How can a small helical protein grip a surface where oily and aromatic side chains lie among positive charges? That is the problem posed by this largely helical site on 50S ribosomal protein L30. A binder has to cover the nonpolar patches while accommodating the polar groups around them.

Target sequence: MYCVIRIRGTIGVDFKIKYTLGNLRLNKPNHCIIVPENEYFLGMLKKAKDFIAYGTIDEEFAKQIDKKRKCETPDKTIKLYRLCPPRKGFERGGIRLGFNQKGALGNRGEKIKELVEKML

Starting minibinder, 63 residues: HFYRIVRLLEYLLRKLRKKYSNPYVIWLILERVAEYYAEKLGSMRMYYDLMRELHKMMLKAVQ

Co-folded model of the target and the binder:
């Protein structure tokens, strides 16, 4: 499953990116979604990569999230959770740099779990 | 105009699924079609409405 966290705000953001974030139900910073692992969702995540952190989680961790937070969309394909800001903040590079540059954004693979744990 | 374009997107989706295995490629093609009609009609609201309908179609297609 993909796990996705909205990082950056939308002020000054291209309307197609805002639309993509809206279809993912990622309308506010620190909102988190869990979606099926398919190429459609992966493409959407890549399109919005500069505004989100994302990666893969297993079903057991998805259940842990569901225990600690109320699912805002229980009957929908996209499972939405409202998370707290991360304890001790984001990576040293901040919210405008990718994970490969020691920032918060983009694909972090299985390390997305570590970020979610700081926000539960 | 809107419902005709939605029907066109549905038709094209069915045809493109026979040609392309990657649903995101299909989405990119259909997004261009939606953008074309929104520009021709001068309506940003048309673009948003078409893209919402396309998203619903894609969710069904990838189930």
């Amino acid at each position: 499953m993909y796990c996705v966290i909205r990082i950056r705000g939308t002020i000054g953001v291209d309307f197609k990116i805002k639309y993509t974030l809206g279809n993912l139900r990622l309308n506010k910073p620190n909102h988190c979604i869990i979606v099926p692992e398919n190429e459609y969702f992966l493409g959407m995540l890549k399109k919005a990569k500069d505004f989100i952190a994302y990666g893969t989680i297993d079903e057991e961790f998805a259940k842990q999230i569901d225990k600690k937070r109320k699912c805002e969309t229980p009957d929908k394909t996209i499972k939405l959770y409202r998370l707290c800001p991360p304890r001790k903040g984001f990576e040293r590079g901040g919210i405008r740099l990718g994970f490969n540059q020691k920032g918060a954004l983009g694909n972090r693979g299985e390390k997305i779990k570590e970020l979610v744990e700081k926000m539960l | 105009h809107f419902y005709r374009i939605v029907r066109l997107l549905e038709y094209l989706l069915r045809k493109l699924r026979k040609k392309y295995s990657n649903p995101y490629v299909i989405w990119l093609i259909l997004e261009r079609v939606a953008e074309y009609y929104a520009e021709k009609l001068g309506s940003m609201r048309m673009y948003y409405d078409l893209m919402r309908e396309l998203h619903k179609m894609m969710l069904k297609a990838v189930q």

All structures and effects on binding described here are predicted by computation, and none has been measured. Each design makes one substitution in the running best, which at first is the starting sequence.

## Design 1: R52→K

Does it matter if R52→K exchanges one positive side chain for another in the binder's third helix?

Result: Predicted binding is about the same. Neither arginine nor lysine makes a lasting contact with the target here, so there seems little to gain or lose. R52 stays.

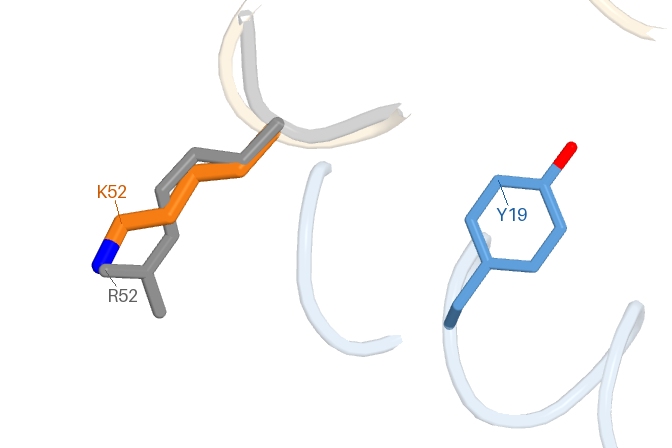
R52→K near target Y19, with the old side chain in gray, the new one in orange and the target's residues in blue. Only one of the repeated predictions is pictured each time, with dashes for its possible hydrogen bonds; the text follows the consensus of the predictions, so the two can differ.

## Design 2: P23→I

What happens when P23→I replaces the proline at the start of the binder's second helix?

Result: The substitution is predicted to leave binding essentially unchanged. Proline rests against target E39 and Y40, while isoleucine touches only Y40, which suggests that this contact with E39 is dispensable. P23 is retained.

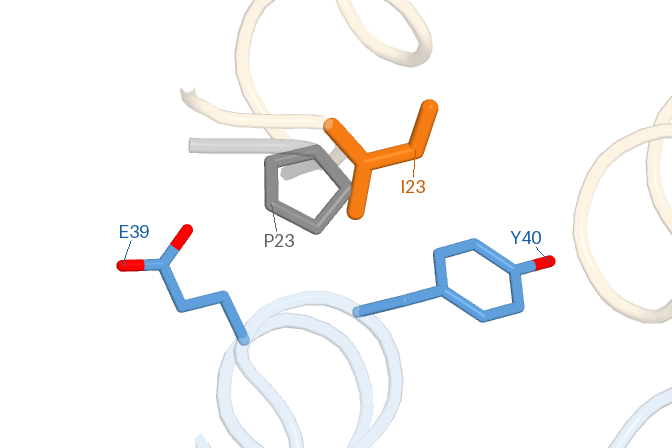
P23→I beside target E39 and Y40.

## Design 3: W27→Y

How does a smaller aromatic ring, W27→Y, fare in the second helix?

Result: It is predicted to boost binding greatly, and this design becomes the running best. Tryptophan lies against target Y40 and K47, whereas tyrosine keeps only Y40. The salt bridge from binder E31 to target K16 also disappears. Lost contacts do not explain a gain, though the smaller ring may let the helix settle more comfortably.

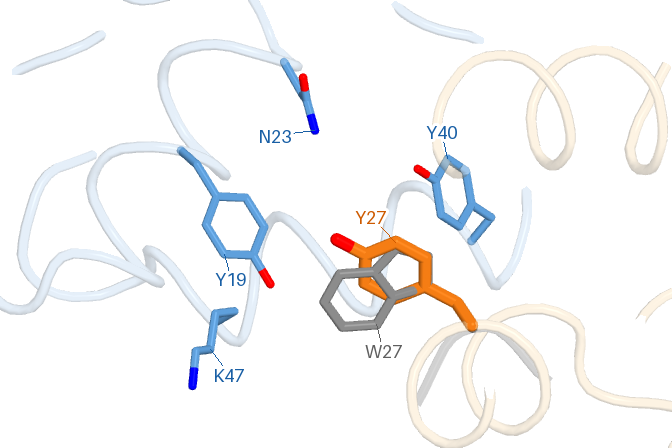
W27→Y among target Y19, N23, Y40 and K47.

## Design 4: Y24→F

What does removing a hydroxyl from the second helix, by Y24→F, do?

Result: Modelled binding holds about level, and Y24 stays. Both rings meet target Y40, G43 and M44. Phenylalanine gives up the hydrogen bond to the backbone of G43, while binder E31 gains a salt bridge with target K47. Either that hydrogen bond is worth little or the new pairing offsets it.

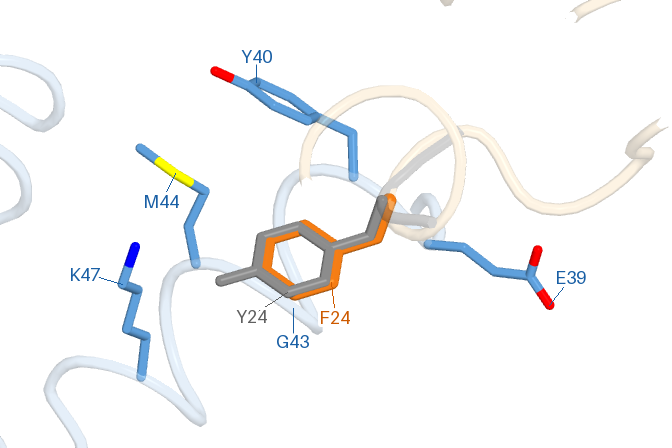
Y24→F with target E39, Y40, G43, M44 and K47.

## Design 5: Y24→L

What if Y24→L puts a nonpolar side chain without a ring in the same place?

Result: This is predicted to diminish binding sharply. Tyrosine sits against target Y40, G43 and M44, but with leucine the binder cannot be placed reliably. Since phenylalanine is tolerated, the likely loss is the broad, flat ring.

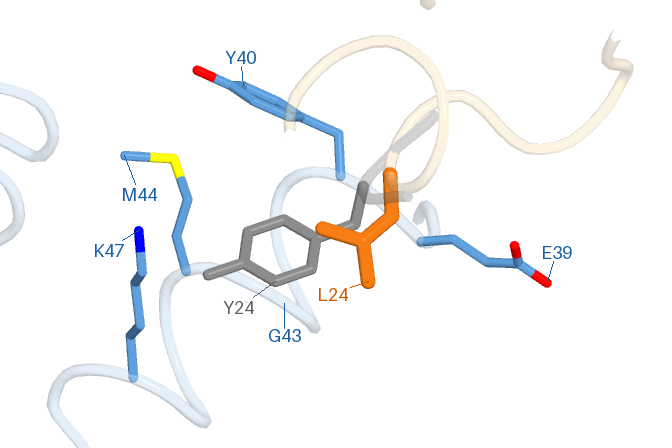
Y24→L with target E39, Y40, G43, M44 and K47.

## Design 6: Y27→K

How does the binder respond when Y27→K trades a ring for a flexible, charged chain?

Result: Expected binding falls a long way. Lysine still touches target Y40, as tyrosine does, and binder V62 now reaches that residue too. The contacts alone do not account for the fall, but a thin cationic chain may be a poor substitute for a ring beside an aromatic partner.

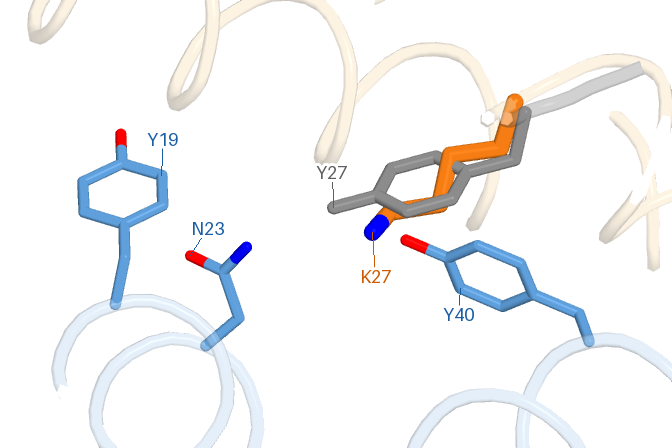
Y27→K near target Y19, N23 and Y40.

## Design 7: E31→P

What follows from E31→P, within the second helix?

Result: Proline is predicted to diminish binding severely. Glutamate's hydrogen bond to target Y19 gives way to a contact with target Y40, and the binder shifts. Its N22 and P23 leave target E39, and P23 also leaves Y40, while its Y24 and Y27 move onto E39 and Y27 reaches target N38. Proline lacks the backbone NH that a helix relies on, so distortion is a plausible cause.

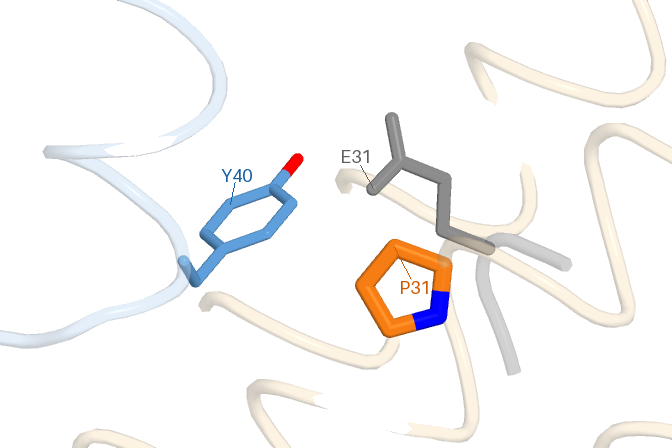
E31→P beside target Y40, with the old binder laid onto the new pose.

## Design 8: L59→K

What does a positive charge late in the third helix, L59→K, bring?

Result: The computed binding is much weaker. Lysine keeps leucine's contact with target F41 but carries its charge close to target R25. Repulsion there probably outweighs a new salt bridge between binder E31 and target K47.

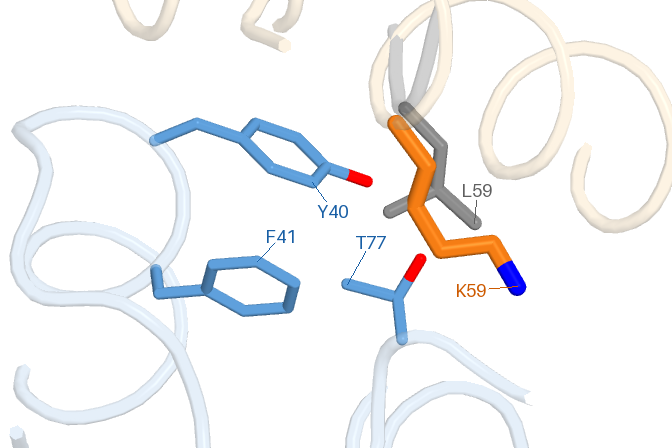
L59→K with target Y40, F41 and T77.

## Design 9: H55→Y

How does a larger ring, H55→Y, suit the third helix?

Result: It is predicted to diminish binding greatly. Histidine nestles among target N23, Y40 and M44, hydrogen bonding to Y40 and to the backbone of N23. With tyrosine, no dependable arrangement of the complex emerges. The longer side chain probably cannot fit this niche and satisfy the same partners.

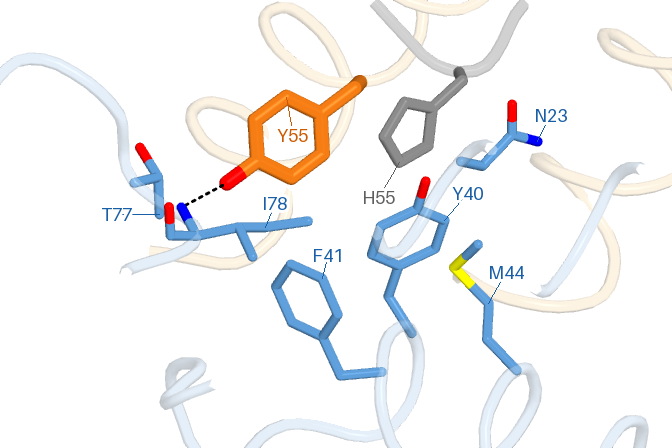
H55→Y among target N23, Y40, F41, M44, T77 and I78.

## Design 10: Y24→H

Can histidine, which is also aromatic, stand in for tyrosine through Y24→H?

Result: Predicted binding drops steeply. The binder's position becomes uncertain, so the contacts with target Y40, G43 and M44 can no longer be assigned. Aromatic character alone appears insufficient, perhaps because histidine is smaller and more polar than tyrosine or phenylalanine.

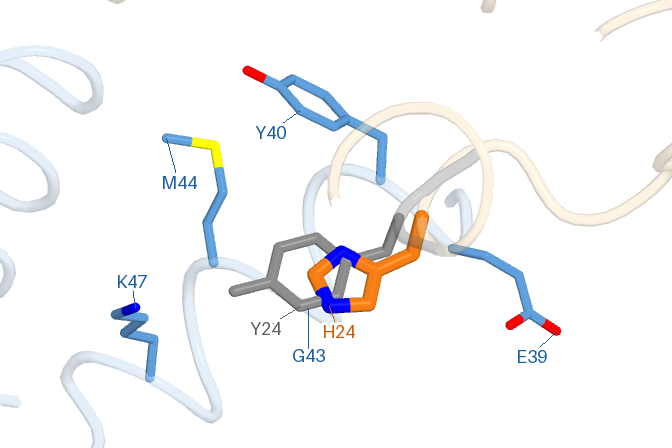
Y24→H with target E39, Y40, G43, M44 and K47.

## Design 11: Y24→T

What about Y24→T, which offers a hydroxyl on a short side chain?

Result: Threonine is also predicted to diminish binding heavily, again leaving no trustworthy model of the complex. It is probably too short to fill tyrosine's place against target Y40, G43 and M44. The running best still carries only W27→Y.

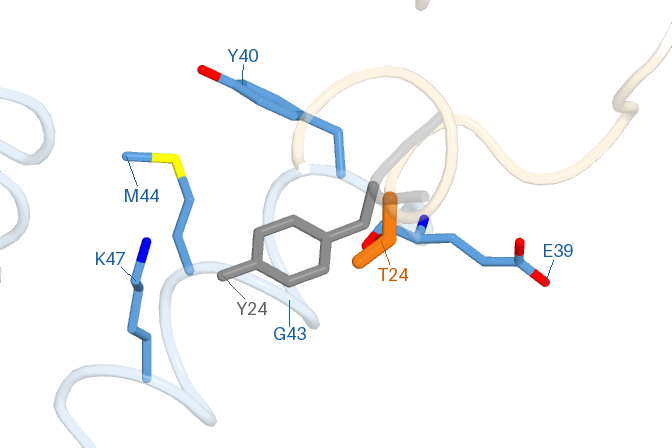
Y24→T with target E39, Y40, G43, M44 and K47.

## Design 12: L59→V

What happens when L59→V shortens a side chain but keeps it nonpolar?

Result: Valine is predicted to boost binding, and it joins Y27 in the running best. The contact moves from target F41, in a helix, to target T77, in a loop. A compact, uncharged group may fit this spot better than leucine while avoiding the repulsion suspected for lysine.

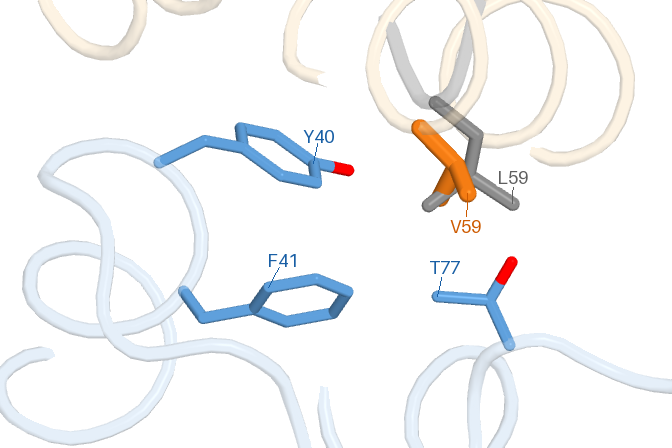
L59→V with target Y40, F41 and T77.

## Design 13: E31→K

What is the effect of reversing a charge in the second helix with E31→K?

Result: The reversal is predicted to diminish binding by a wide margin. Glutamate's hydrogen bond to target Y19 is gone, and lysine sits near target K16 and K47, where like charges probably repel. Binder Y47 also loses its hold on Y19, and a new backbone hydrogen bond between binder R52 and Y19 does not appear to compensate.

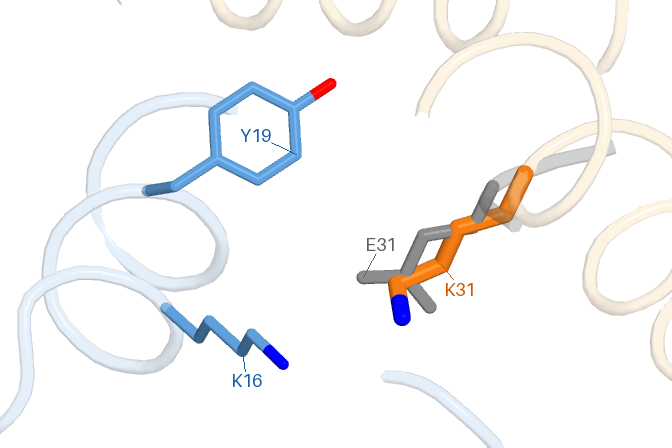
E31→K near target K16 and Y19.

## Design 14: Y47→F

What does removing a hydroxyl from the third helix, by Y47→F, do?

Result: It is predicted to boost binding strongly, and F47 enters the running best. Both rings lie against target F15 and Y19, but phenylalanine forgoes the hydrogen bond to Y19, and binder R52 now approaches the like charge of target R25. Neither change explains the gain. One possibility is that the hydroxyl costs more to pull out of water than its hydrogen bond repays.

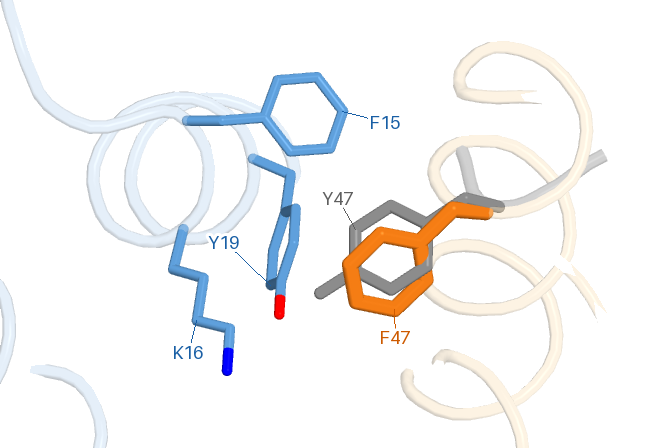
Y47→F beside target F15, K16 and Y19.

## Design 15: R52→Q

Does it make a difference if R52→Q takes a positive charge off the third helix?

Result: Computed binding hardly moves, so R52 remains. Glutamine removes the like charge near target R25 and only grazes target N23. That repulsion seems mild, perhaps because water screens it.

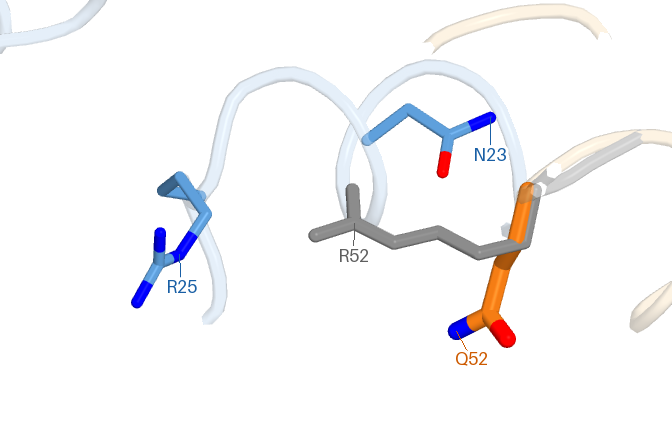
R52→Q near target N23 and R25.

## Design 16: Y27→Q

How does a neutral amide compare with a ring, in Y27→Q?

Result: Glutamine is predicted to diminish binding substantially. It keeps the contact with target Y40 and adds a hydrogen bond to target Y19, while binder E31 gains contacts with Y19 and target K16, including a salt bridge to the latter. However, binder Y24 loses its hydrogen bond to target G43, and binder Y48 leaves target F15. Taken with tryptophan and lysine, this suggests that position 27 prefers a ring of moderate size.

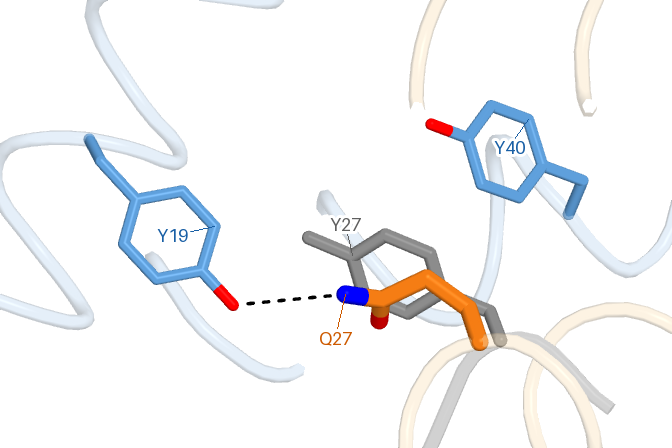
Y27→Q with target Y19 and Y40.

## Design 17: Y24→F

Does Y24→F behave differently now that the binder carries F47 and V59?

Result: Once again predicted binding is about even, and Y24 is kept. The ring stays against target Y40, G43 and M44 without the backbone hydrogen bond. Target M44 exchanges its contact with binder H55 for one with Y27, binder E31 pairs with target K47, and binder R52 moves away from target R25. The ring still looks like the essential part.

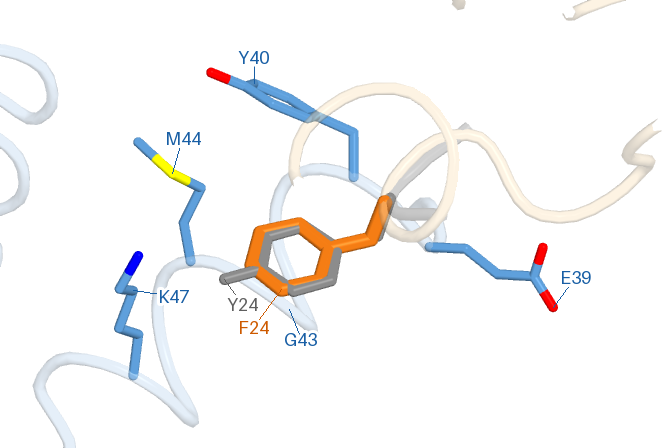
Y24→F with target E39, Y40, G43, M44 and K47.

## Design 18: M44→L

What comes of M44→L, which puts a branched side chain in the binder's third helix?

Result: No appreciable change in binding is predicted, and the binder keeps M44. Methionine and leucine both lean on target F15, so either nonpolar chain seems able to cover that ring.

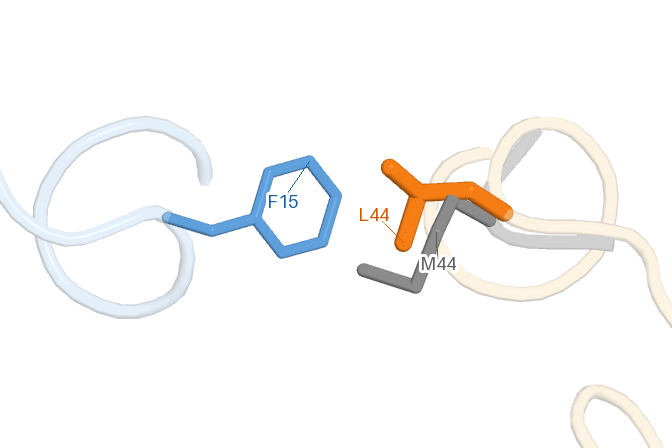
Binder M44→L beside target F15.

## Design 19: H55→Q

Can an amide do the work of histidine's ring, through H55→Q?

Result: The substitution is predicted to diminish binding markedly. Glutamine preserves the hydrogen bonds to target Y40 and the N23 backbone, but loses the snug fit against target Y40 and M44. Elsewhere, binder M44 leaves target F15, binder Y27 reaches target M44, and binder R52 draws away from target R25. Histidine's shape apparently matters along with its hydrogen bonds.

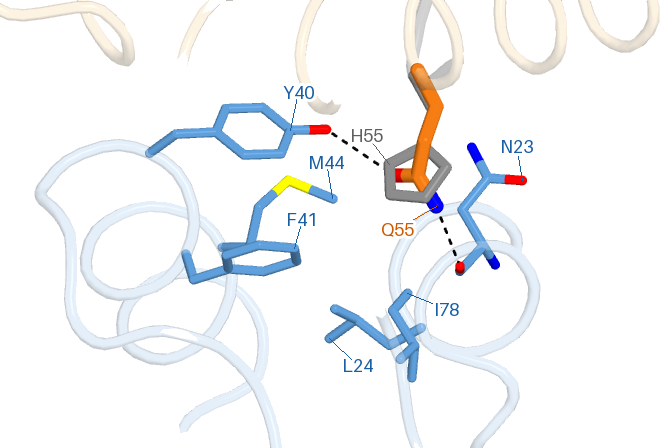
H55→Q among target N23, L24, Y40, F41, M44 and I78.

## What this target wants

The best design overall combines W27→Y/Y47→F/L59→V. It is predicted to bind far better than the starting design, and its interface is modelled with confidence.

Final sequence: HFYRIVRLLEYLLRKLRKKYSNPYVIYLILERVAEYYAEKLGSMRMFYDLMRELHKMMVKAVQ

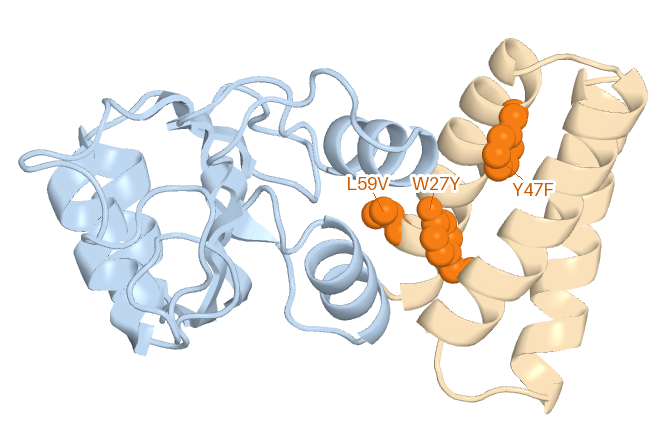
The whole final complex, with the target in pale blue, the binder in pale orange and the side chains that differ from the start as orange spheres.

The predictions favor well-fitted rings around target Y40. Binder position 24 does best with tyrosine or phenylalanine, and position 27 with tyrosine over either a bulkier ring or a flexible polar chain. Position 55 favors histidine, which combines close packing with hydrogen bonds.

Against target F15 and Y19, they favor phenylalanine at binder position 47, with methionine or leucine at 44 also covering F15. Glutamate is preferred at binder position 31, near the target's Y19 and lysines, and compact valine at 59, beside target T77. Binder positions 23 and 52 tolerate the substitutions tried.

The predictions argue against lysine at binder positions 27, 31 or 59, proline in the middle of the second helix, and giving up a well-fitted ring for a side chain that offers mainly hydrogen bonds.